Target, Endonuclease I: MTTGRIDLMPLFKSKLEEKVWATLKREYPSVKYEPNKFKFIQPEIERTYIPDFKTGRSNIFLEAKGKLDLETRKKMIWFRDSNPTIRIIFLFQNPDNKITKRSKTTYAMWATDNGFEWLDFRKDWLNAYKQLCKK

Starting minibinder: SIEEQEANLRTAYRSILKMLYKEFKEDYNGADGEEQKEEDIARYKQQLADLKREFEQFMAAVRAQ

Computed backbone of the complex, before any changes:
Amino acid sequence: MTTGRIDLMPLFKSKLEEKVWATLKREYPSVKYEPNKFKFIQPEIERTYIPDFKTGRSNIFLEAKGKLDLETRKKMIWFRDSNPTIRIIFLFQNPDNKITKRSKTTYAMWATDNGFEWLDFRKDWLNAYKQLCKK
Amino acid sequence: SIEEQEANLRTAYRSILKMLYKEFKEDYNGADGEEQKEEDIARYKQQLADLKREFEQFMAAVRAQ
Repeated sequence: MTTGRIDLMPLFKSKLEEKVWATLKREYPSVKYEPNKFKFIQPEIERTYIPDFKTGRSNIFLEAKGKLDLETRKKMIWFRDSNPTIRIIFLFQNPDNKITKRSKTTYAMWATDNGFEWLDFRKDWLNAYKQLCKK
Repeated sequence: SIEEQEANLRTAYRSILKMLYKEFKEDYNGADGEEQKEEDIARYKQQLADLKREFEQFMAAVRAQ
């Protein structure tokens, strides 16, 4: 339990995000939750995407994911090409989950195949994150 | 430049096409019976139509700048 009323705790959209925040906050006291709104083009309307976390001043953002459905996979590919200088690192709750019930393609495989970096929440992901940020 | 944006859209479109086809093949090859296979085909055709519509709209928006 903290008495840190000065360090206001964000309202997280999931338990996964809350757990990720707790770890990130210890290592990166200035970590921001939902720090930026990015635009991209979709039919009939401009869309926005807000990455989950930013820990530094770079163009690197961390996106915690429990589920990776088709609409999200399409959105991220369209986003990637509209924002080619932004690095999105997925932090998967379980990177071995399949993209569909009968697919052999895991979330990890999908991310790699499409040029996204990713981390496994179940492992020492913070150390791996630090190494990715040095690149 | 507009040409660079068009090229990026085509690259994304091709990437999503490959993704949809691979996912379709995996679903179809794992289907239990003819009814499930028919559902897989119908879903894939709809996904292709949706993607084509999305691509055409993005391309038109880029060209109208």

Every structure and every effect of a sequence change described here was computed rather than measured.

## Design 1: Glu26Asp/Gln36Tyr

In the starting binder, the first template, Glu26 on helix 1 hydrogen-bonded to target Ser103 and Thr105, and Gln36 on helix 2 lay against target Arg102. With both replaced, predicted affinity decreased sharply, and the template was kept. No reliable binding arrangement emerged. The shorter aspartate may have fallen short of the two hydroxyls, though the bulky tyrosine could also have been responsible.

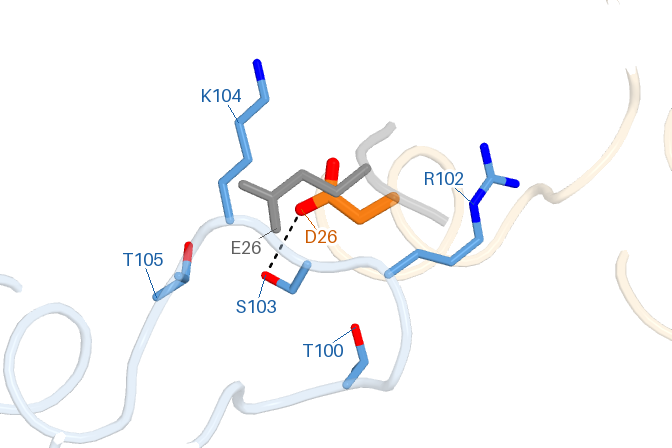
Glu26Asp near target Ser103 and Thr105, with the old side chain gray, the new one orange and target residues blue. Only one of the repeated predictions is pictured each time, with dashes for its possible hydrogen bonds; some don't hold up in repeat predictions, and the text doesn't count them.

## Design 2: Asp27Glu/Phe58Trp

Binder Asp27 on helix 1 hydrogen-bonded to target Thr100 and Arg102, while binder Phe58 on helix 2 touched target Ile41, Gln42, Pro43 and Trp78. The replacements were predicted to leave binding about as it was, and were not adopted. Glu27 added a salt bridge to Arg102 and Trp58 lost Pro43, so the effects may have been small or offsetting.

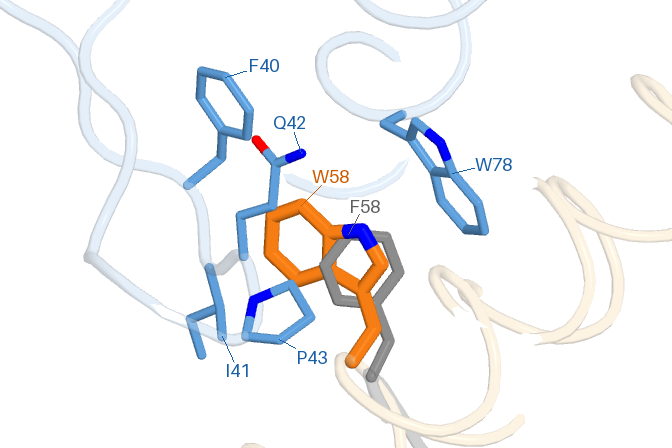
Phe58Trp beside target Ile41, Gln42, Pro43 and Trp78.

## Design 3: Asp27Leu/Phe58Lys

Binder Asp27, beside target Thr100 and Arg102, became hydrophobic, and binder Phe58, against target Ile41 to Pro43 and Trp78, became charged. The result was predicted to be a far better binder and became the template.

Leu27 gave up Thr100 but kept its backbone hydrogen bond to Arg102 and packed against that residue. Lys58 still touched Ile41, Gln42 and Trp78 and added a hydrogen bond to the Ile41 backbone. Binder Glu26 also gained contact with target Lys104. Lysine's long stem and polar tip plausibly suited the exposed strand, but neither replacement was tested alone.

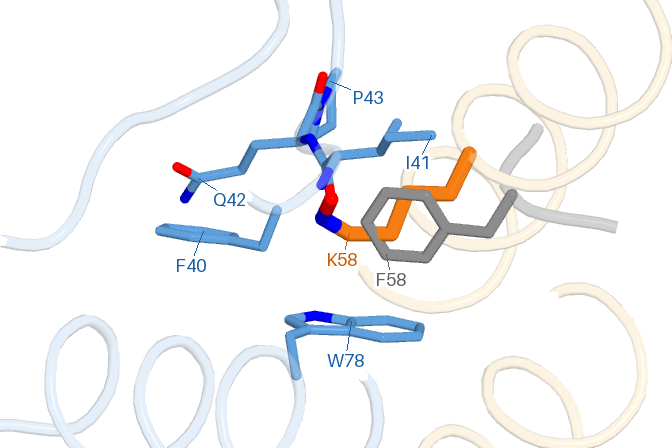
Phe58Lys beside target Ile41, Gln42, Pro43 and Trp78.

## Design 4: Glu23Ala

Binder Glu23 on helix 1 formed a salt bridge with target Arg73 and rested on target Ile99. Against the template, Glu23Ala was computed to bind far more weakly and was dropped. The complex became uncertain, probably because alanine had neither the charge nor the reach for those contacts.

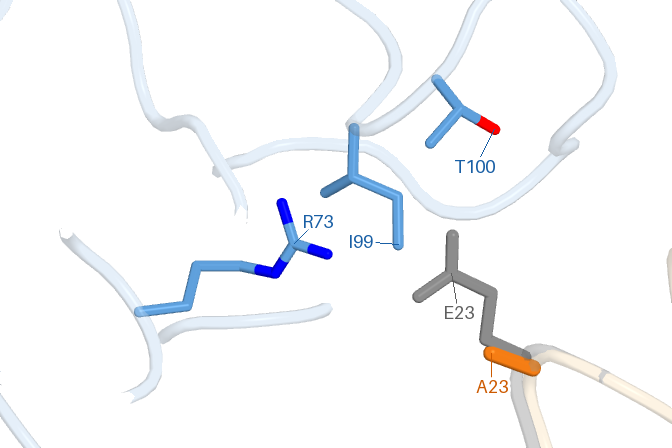
Glu23Ala overlaid on the template's pose, near target Arg73 and Ile99.

## Design 5: Met19Tyr/Ala49Gln

Binder Met19 on helix 1 nestled against target Arg73 and Trp110, while binder Ala49 on helix 2 had no consistent target contact. The variant's modelled affinity appeared far lower than that of the template, which stayed. No dependable placement was found. A rigid ring may have fitted poorly where flexible methionine lay, although Gln49 could have contributed.

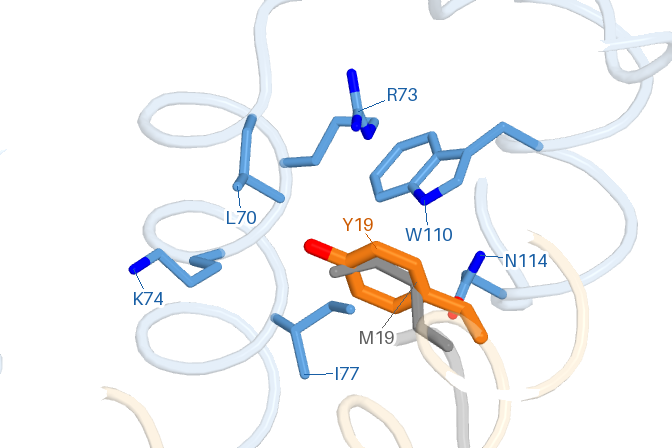
Met19Tyr among target Arg73, Ile77 and Trp110.

## Design 6: Ile16Leu/Phe55Gln

Binder Ile16 on helix 1 sat against target Lys74, Ile77 and Trp78, and binder Phe55 on helix 2 met the same tryptophan. Predicted affinity fell steeply, and the pair was discarded. The binder's position was unresolved. Reshaping one hydrophobic side chain and making the other polar may have loosened the cluster around Trp78.

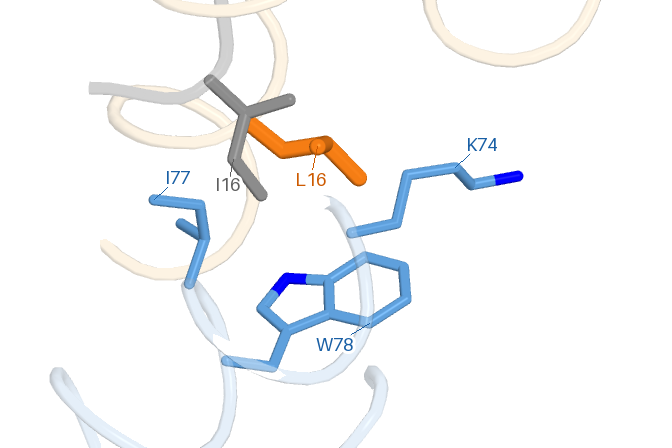
Ile16Leu against target Lys74, Ile77 and Trp78.

## Design 7: Ser15Arg

Binder Ser15 on helix 1 hydrogen-bonded to target Arg80. Ser15Arg was predicted to strengthen binding and joined the template. The arginine lay along target Ile77 and formed a salt bridge with target Asp81. These gains apparently outweighed its closeness to the positive Arg80 and the loss of packing between binder Glu26 and target Lys104.

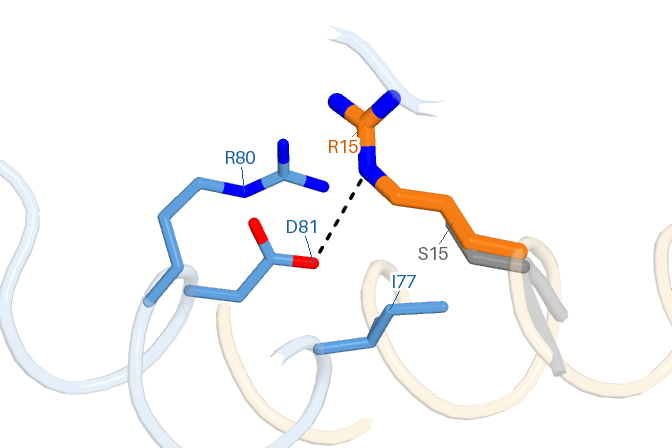
Ser15Arg near target Ile77, Arg80 and Asp81.

## Design 8: Met19Val/Leu20Phe

On binder helix 1, Met19 touched target Arg73 and Trp110, and Leu20 touched target Leu70. The variant was expected to be a much worse binder and was set aside. It had no well-defined fit. Valine may have been too short to reach Trp110, or phenylalanine too large beside Leu70.

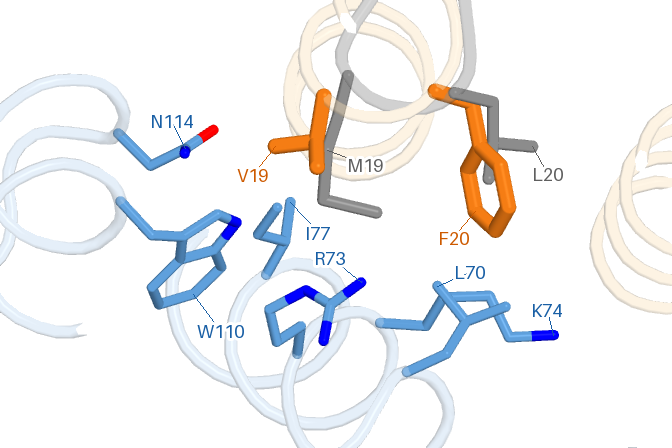
Met19Val/Leu20Phe overlaid on the template's pose, near target Leu70, Arg73 and Trp110.

## Design 9: Arg15Ile/Glu54Arg

Binder Arg15 paired with target Asp81. Binder Glu54 on helix 2, though near the acidic target Glu71, formed a salt bridge with target Lys74 and a hydrogen bond with target Trp78. Relative to the template, predicted binding was far weaker, and neither replacement was kept. New contacts could not be assigned. Both salt bridges were presumably lost, and Arg54 may have repelled Lys74.

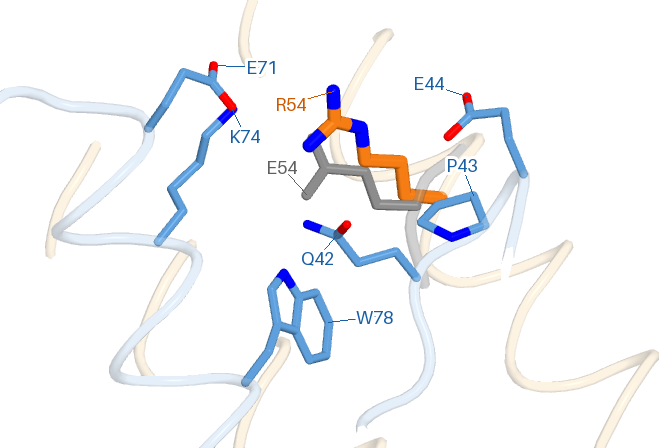
Glu54Arg near target Glu71, Lys74 and Trp78.

## Design 10: Arg15Asn/Gly33Ser

Binder Arg15 touched target Ile77 and Asp81 close to target Arg80, while Gly33 in the binder's loop made no lasting target contact. Computed affinity appeared higher than the template's, and both replacements were carried forward.

Asn15 hydrogen-bonded to Asp81, Ser33 likewise found no steady partner, and binder Asn8 shifted from Asp81 to target Pro84. A neutral amide may have held Asp81 without repelling Arg80, but an effect of the loop replacement could not be excluded.

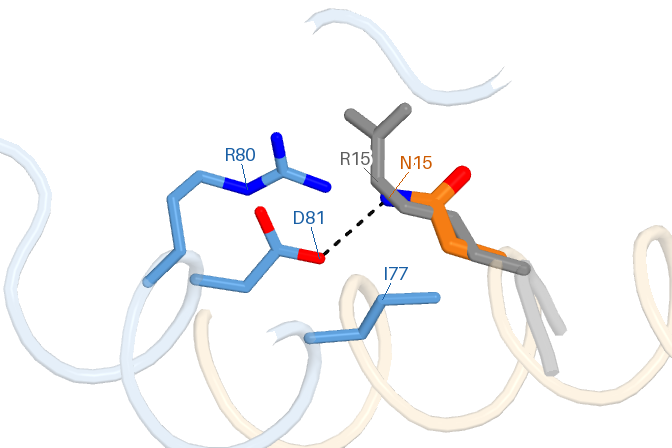
Arg15Asn near target Ile77, Arg80 and Asp81.

## Design 11: Leu20Arg/Phe55His

Binder Leu20 only grazed target Leu70, and binder Phe55 leaned on target Trp78. The variant's predicted affinity dropped greatly, leaving the template unchanged. No trustworthy complex was obtained. Histidine may have covered Trp78 less well, or arginine may have brought unwelcome charge toward the target helix bearing Arg73 and Lys74.

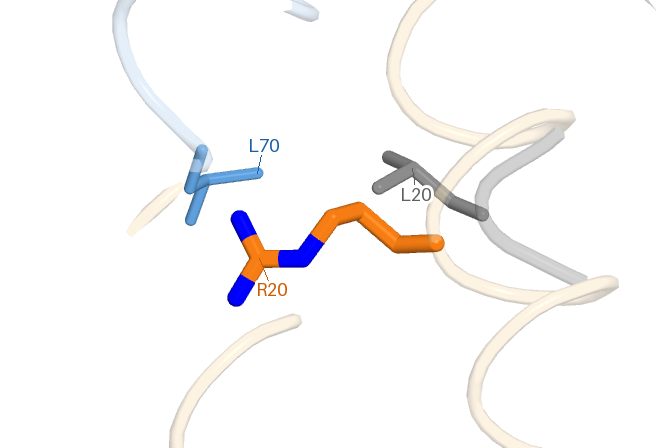
Leu20Arg beside target Leu70.

## Design 12: Ile16Tyr/Glu54Ile

Binder Ile16 and Glu54 both engaged target Lys74 and Trp78, the first by packing and the second largely through polar bonds. Replacing them was predicted to weaken binding severely, so the template stood. The binder found no settled position. Tyrosine may have crowded the target helix, and isoleucine could not supply glutamate's salt bridge or hydrogen bond.

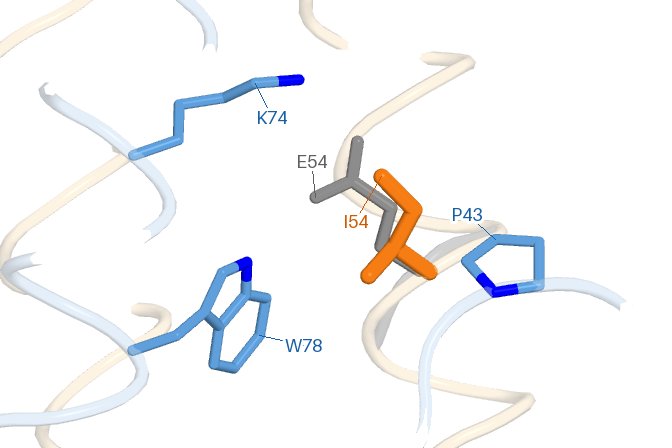
Glu54Ile overlaid on the template's pose, near target Pro43, Lys74 and Trp78.

## Design 13: Ala12Pro/Arg43Phe

Binder Ala12 on helix 1 lay against target Trp78 and Asp81, and binder Arg43 on helix 2 sat near the like-charged target Arg102. The prediction was for a far worse binder, which was not retained.

Pro12 kept alanine's contacts and Phe43 reached target Leu70, but binder Asn8, Tyr13 and Met19 lost target Pro84, Trp78 and Arg73, respectively. Proline, lacking a backbone amide hydrogen, may have distorted helix 1, though its effect was not isolated.

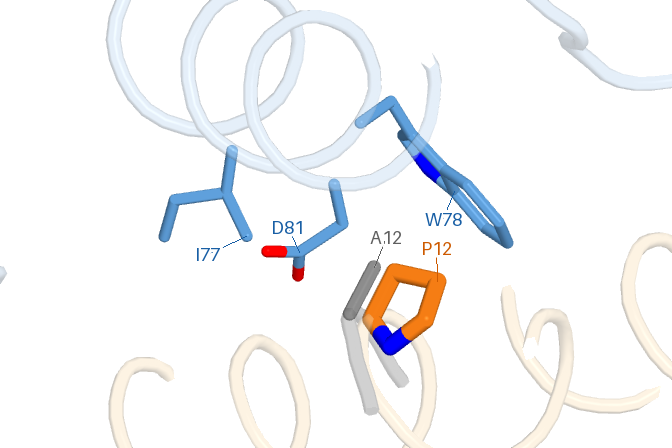
Ala12Pro against target Ile77, Trp78 and Asp81.

## Design 14: Ala12Arg/Lys58Ser

Binder Ala12 touched target Trp78 and Asp81, while binder Lys58 touched Trp78 and bonded to the backbone of target Ile41. Compared with the template, modelled binding was much weaker, and the pair was rejected.

Arg12 added contacts with target Ile41 and Ser82, and Ser58 bonded to the backbone of target Pro43. However, binder positions 9, 13 and 58 all lost Trp78, which may have cost more than the new contacts returned.

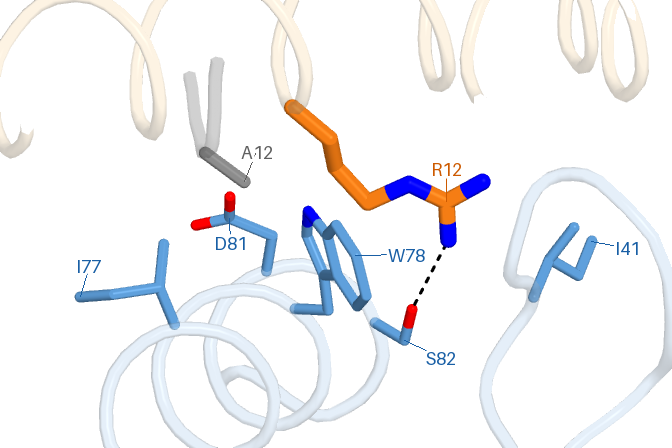
Ala12Arg among target Ile41, Trp78, Asp81 and Ser82.

## Design 15: Leu9Gly/Ile16Tyr

On binder helix 1, Leu9 touched target Trp78, and Ile16 touched target Lys74, Ile77 and Trp78. Predicted affinity seemed far below that of the template, which remained. The interface could not be placed with confidence. Glycine removed a hydrophobic side chain and may have loosened the helix, while tyrosine was again possibly too bulky.

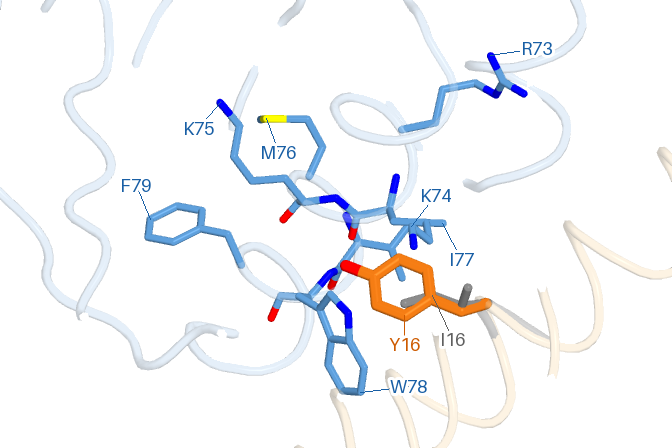
Ile16Tyr overlaid on the template's pose, near target Lys74, Ile77 and Trp78.

## Design 16: Asn15Ile/Leu27Asp

Binder Asn15 hydrogen-bonded to target Asp81, and binder Leu27, here returned to aspartate, rested on target Arg102. Computed affinity decreased greatly, and the template was kept.

Ile15 touched target Ile77 but lost Asp81. Asp27 regained target Thr100, while binder Glu26 lost its bond to the backbone of target Lys104. The result fitted a preference for a polar residue at 15 and leucine at 27, without separating the two.

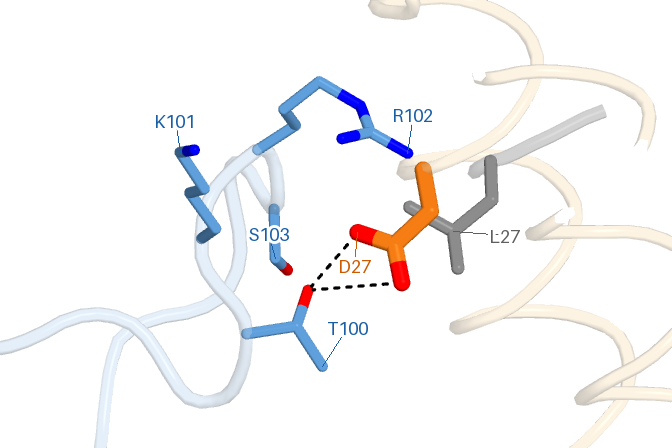
Leu27Asp near target Thr100 and Arg102.

## Design 17: Glu23Trp/Gln36Tyr

Binder Glu23 engaged target Arg73 and Ile99, and binder Gln36 touched target Arg102. The two aromatic replacements were predicted to weaken binding greatly and were dropped. No clear arrangement emerged. As with alanine at 23, losing the Arg73 salt bridge was a likely cause, although Tyr36 had also appeared in an unfavorable design.

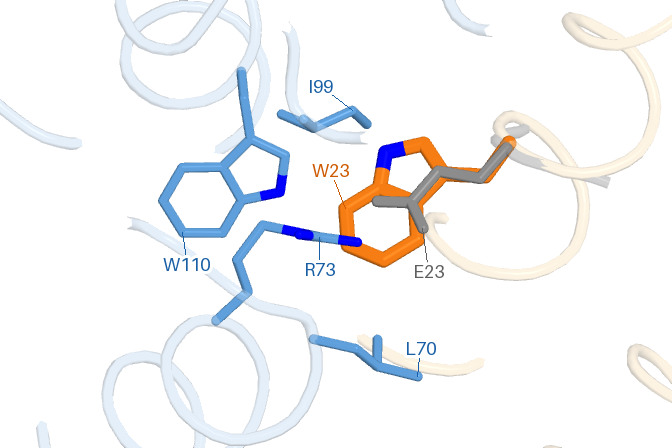
Glu23Trp overlaid on the template's pose, near target Arg73, Ile99 and Trp110.

## Design 18: Ile16Trp

Binder Ile16, against target Lys74, Ile77 and Trp78, was replaced alone. The variant was expected to be a far worse binder and was not adopted.

Trp16 touched Lys74 and Trp78 and bonded to the Lys74 backbone, but lost Ile77. Binder Asn8 moved from target Pro84 to Trp78, and binder Ala12 and Tyr13 lost target Asp81 and Trp78, respectively. The large ring probably displaced helix 1.

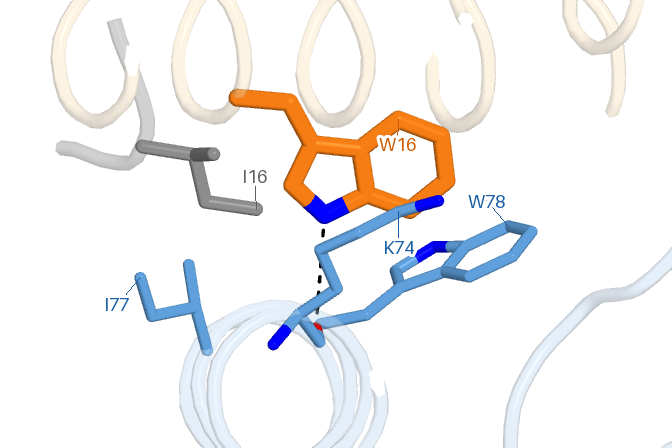
Ile16Trp against target Lys74, Ile77 and Trp78.

## Design 19: Leu51Lys/Glu54Asp

On binder helix 2, Leu51 lay against target Trp78, and Glu54 bonded to target Lys74 and Trp78. Against the template, predicted binding was far weaker, and the pair was discarded. The bound arrangement was uncertain. Lysine may have disturbed the hydrophobic cluster, and aspartate may have kept the charge without the necessary reach.

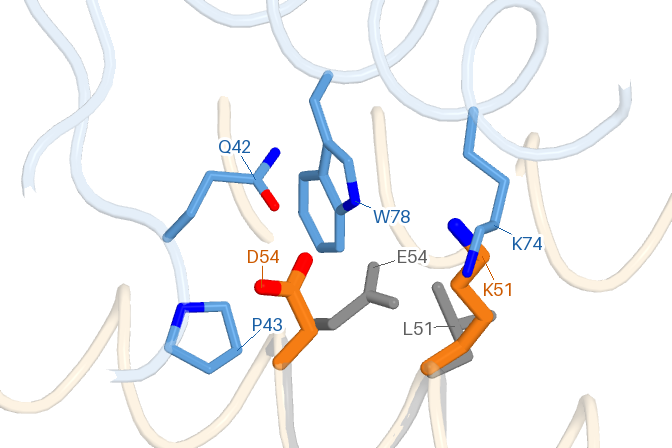
Leu51Lys/Glu54Asp overlaid on the template's pose, near target Pro43, Lys74 and Trp78.

## The final template

Design 10 was the best overall and was predicted to bind far better than the start, with a confidently modelled interface. It carried Ser15Asn/Asp27Leu/Gly33Ser/Phe58Lys.

Final sequence: SIEEQEANLRTAYRNILKMLYKEFKELYNGADSEEQKEEDIARYKQQLADLKREFEQKMAAVRAQ

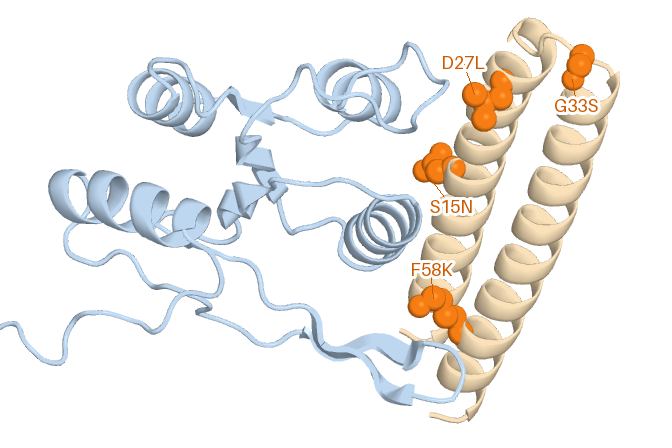
The final complex, with the target pale blue, the binder pale orange and side chains that differ from the start as orange spheres.

## What the predictions favored

The predictions favored a close hydrophobic fit around target Trp78, supplied by binder Leu9, Ala12, Tyr13, Ile16, Leu51 and Phe55, with flexible Met19 against target Arg73 and Trp110. Around this core, they favored long acidic side chains on the binder: Glu23 for target Arg73, Glu54 for target Lys74 and Trp78, and Glu26 for the target loop from Ser103 to Thr105.

Predicted gains came at the edges. Binder position 15 did best with a neutral hydrogen-bonding partner for target Asp81. Leucine at 27, against target Arg102, and lysine at 58, reaching the backbone of target Ile41, were favored as a pair.

The clearest things to avoid, each tested alone, were trimming binder Glu23 to alanine and enlarging Ile16 to tryptophan. Paired replacements argued less directly against proline or arginine at 12, isoleucine at 15, polar residues at 51 and 55, and replacing Met19 or Glu54. New hydrogen bonds were not favored when they came with less packing around target Trp78.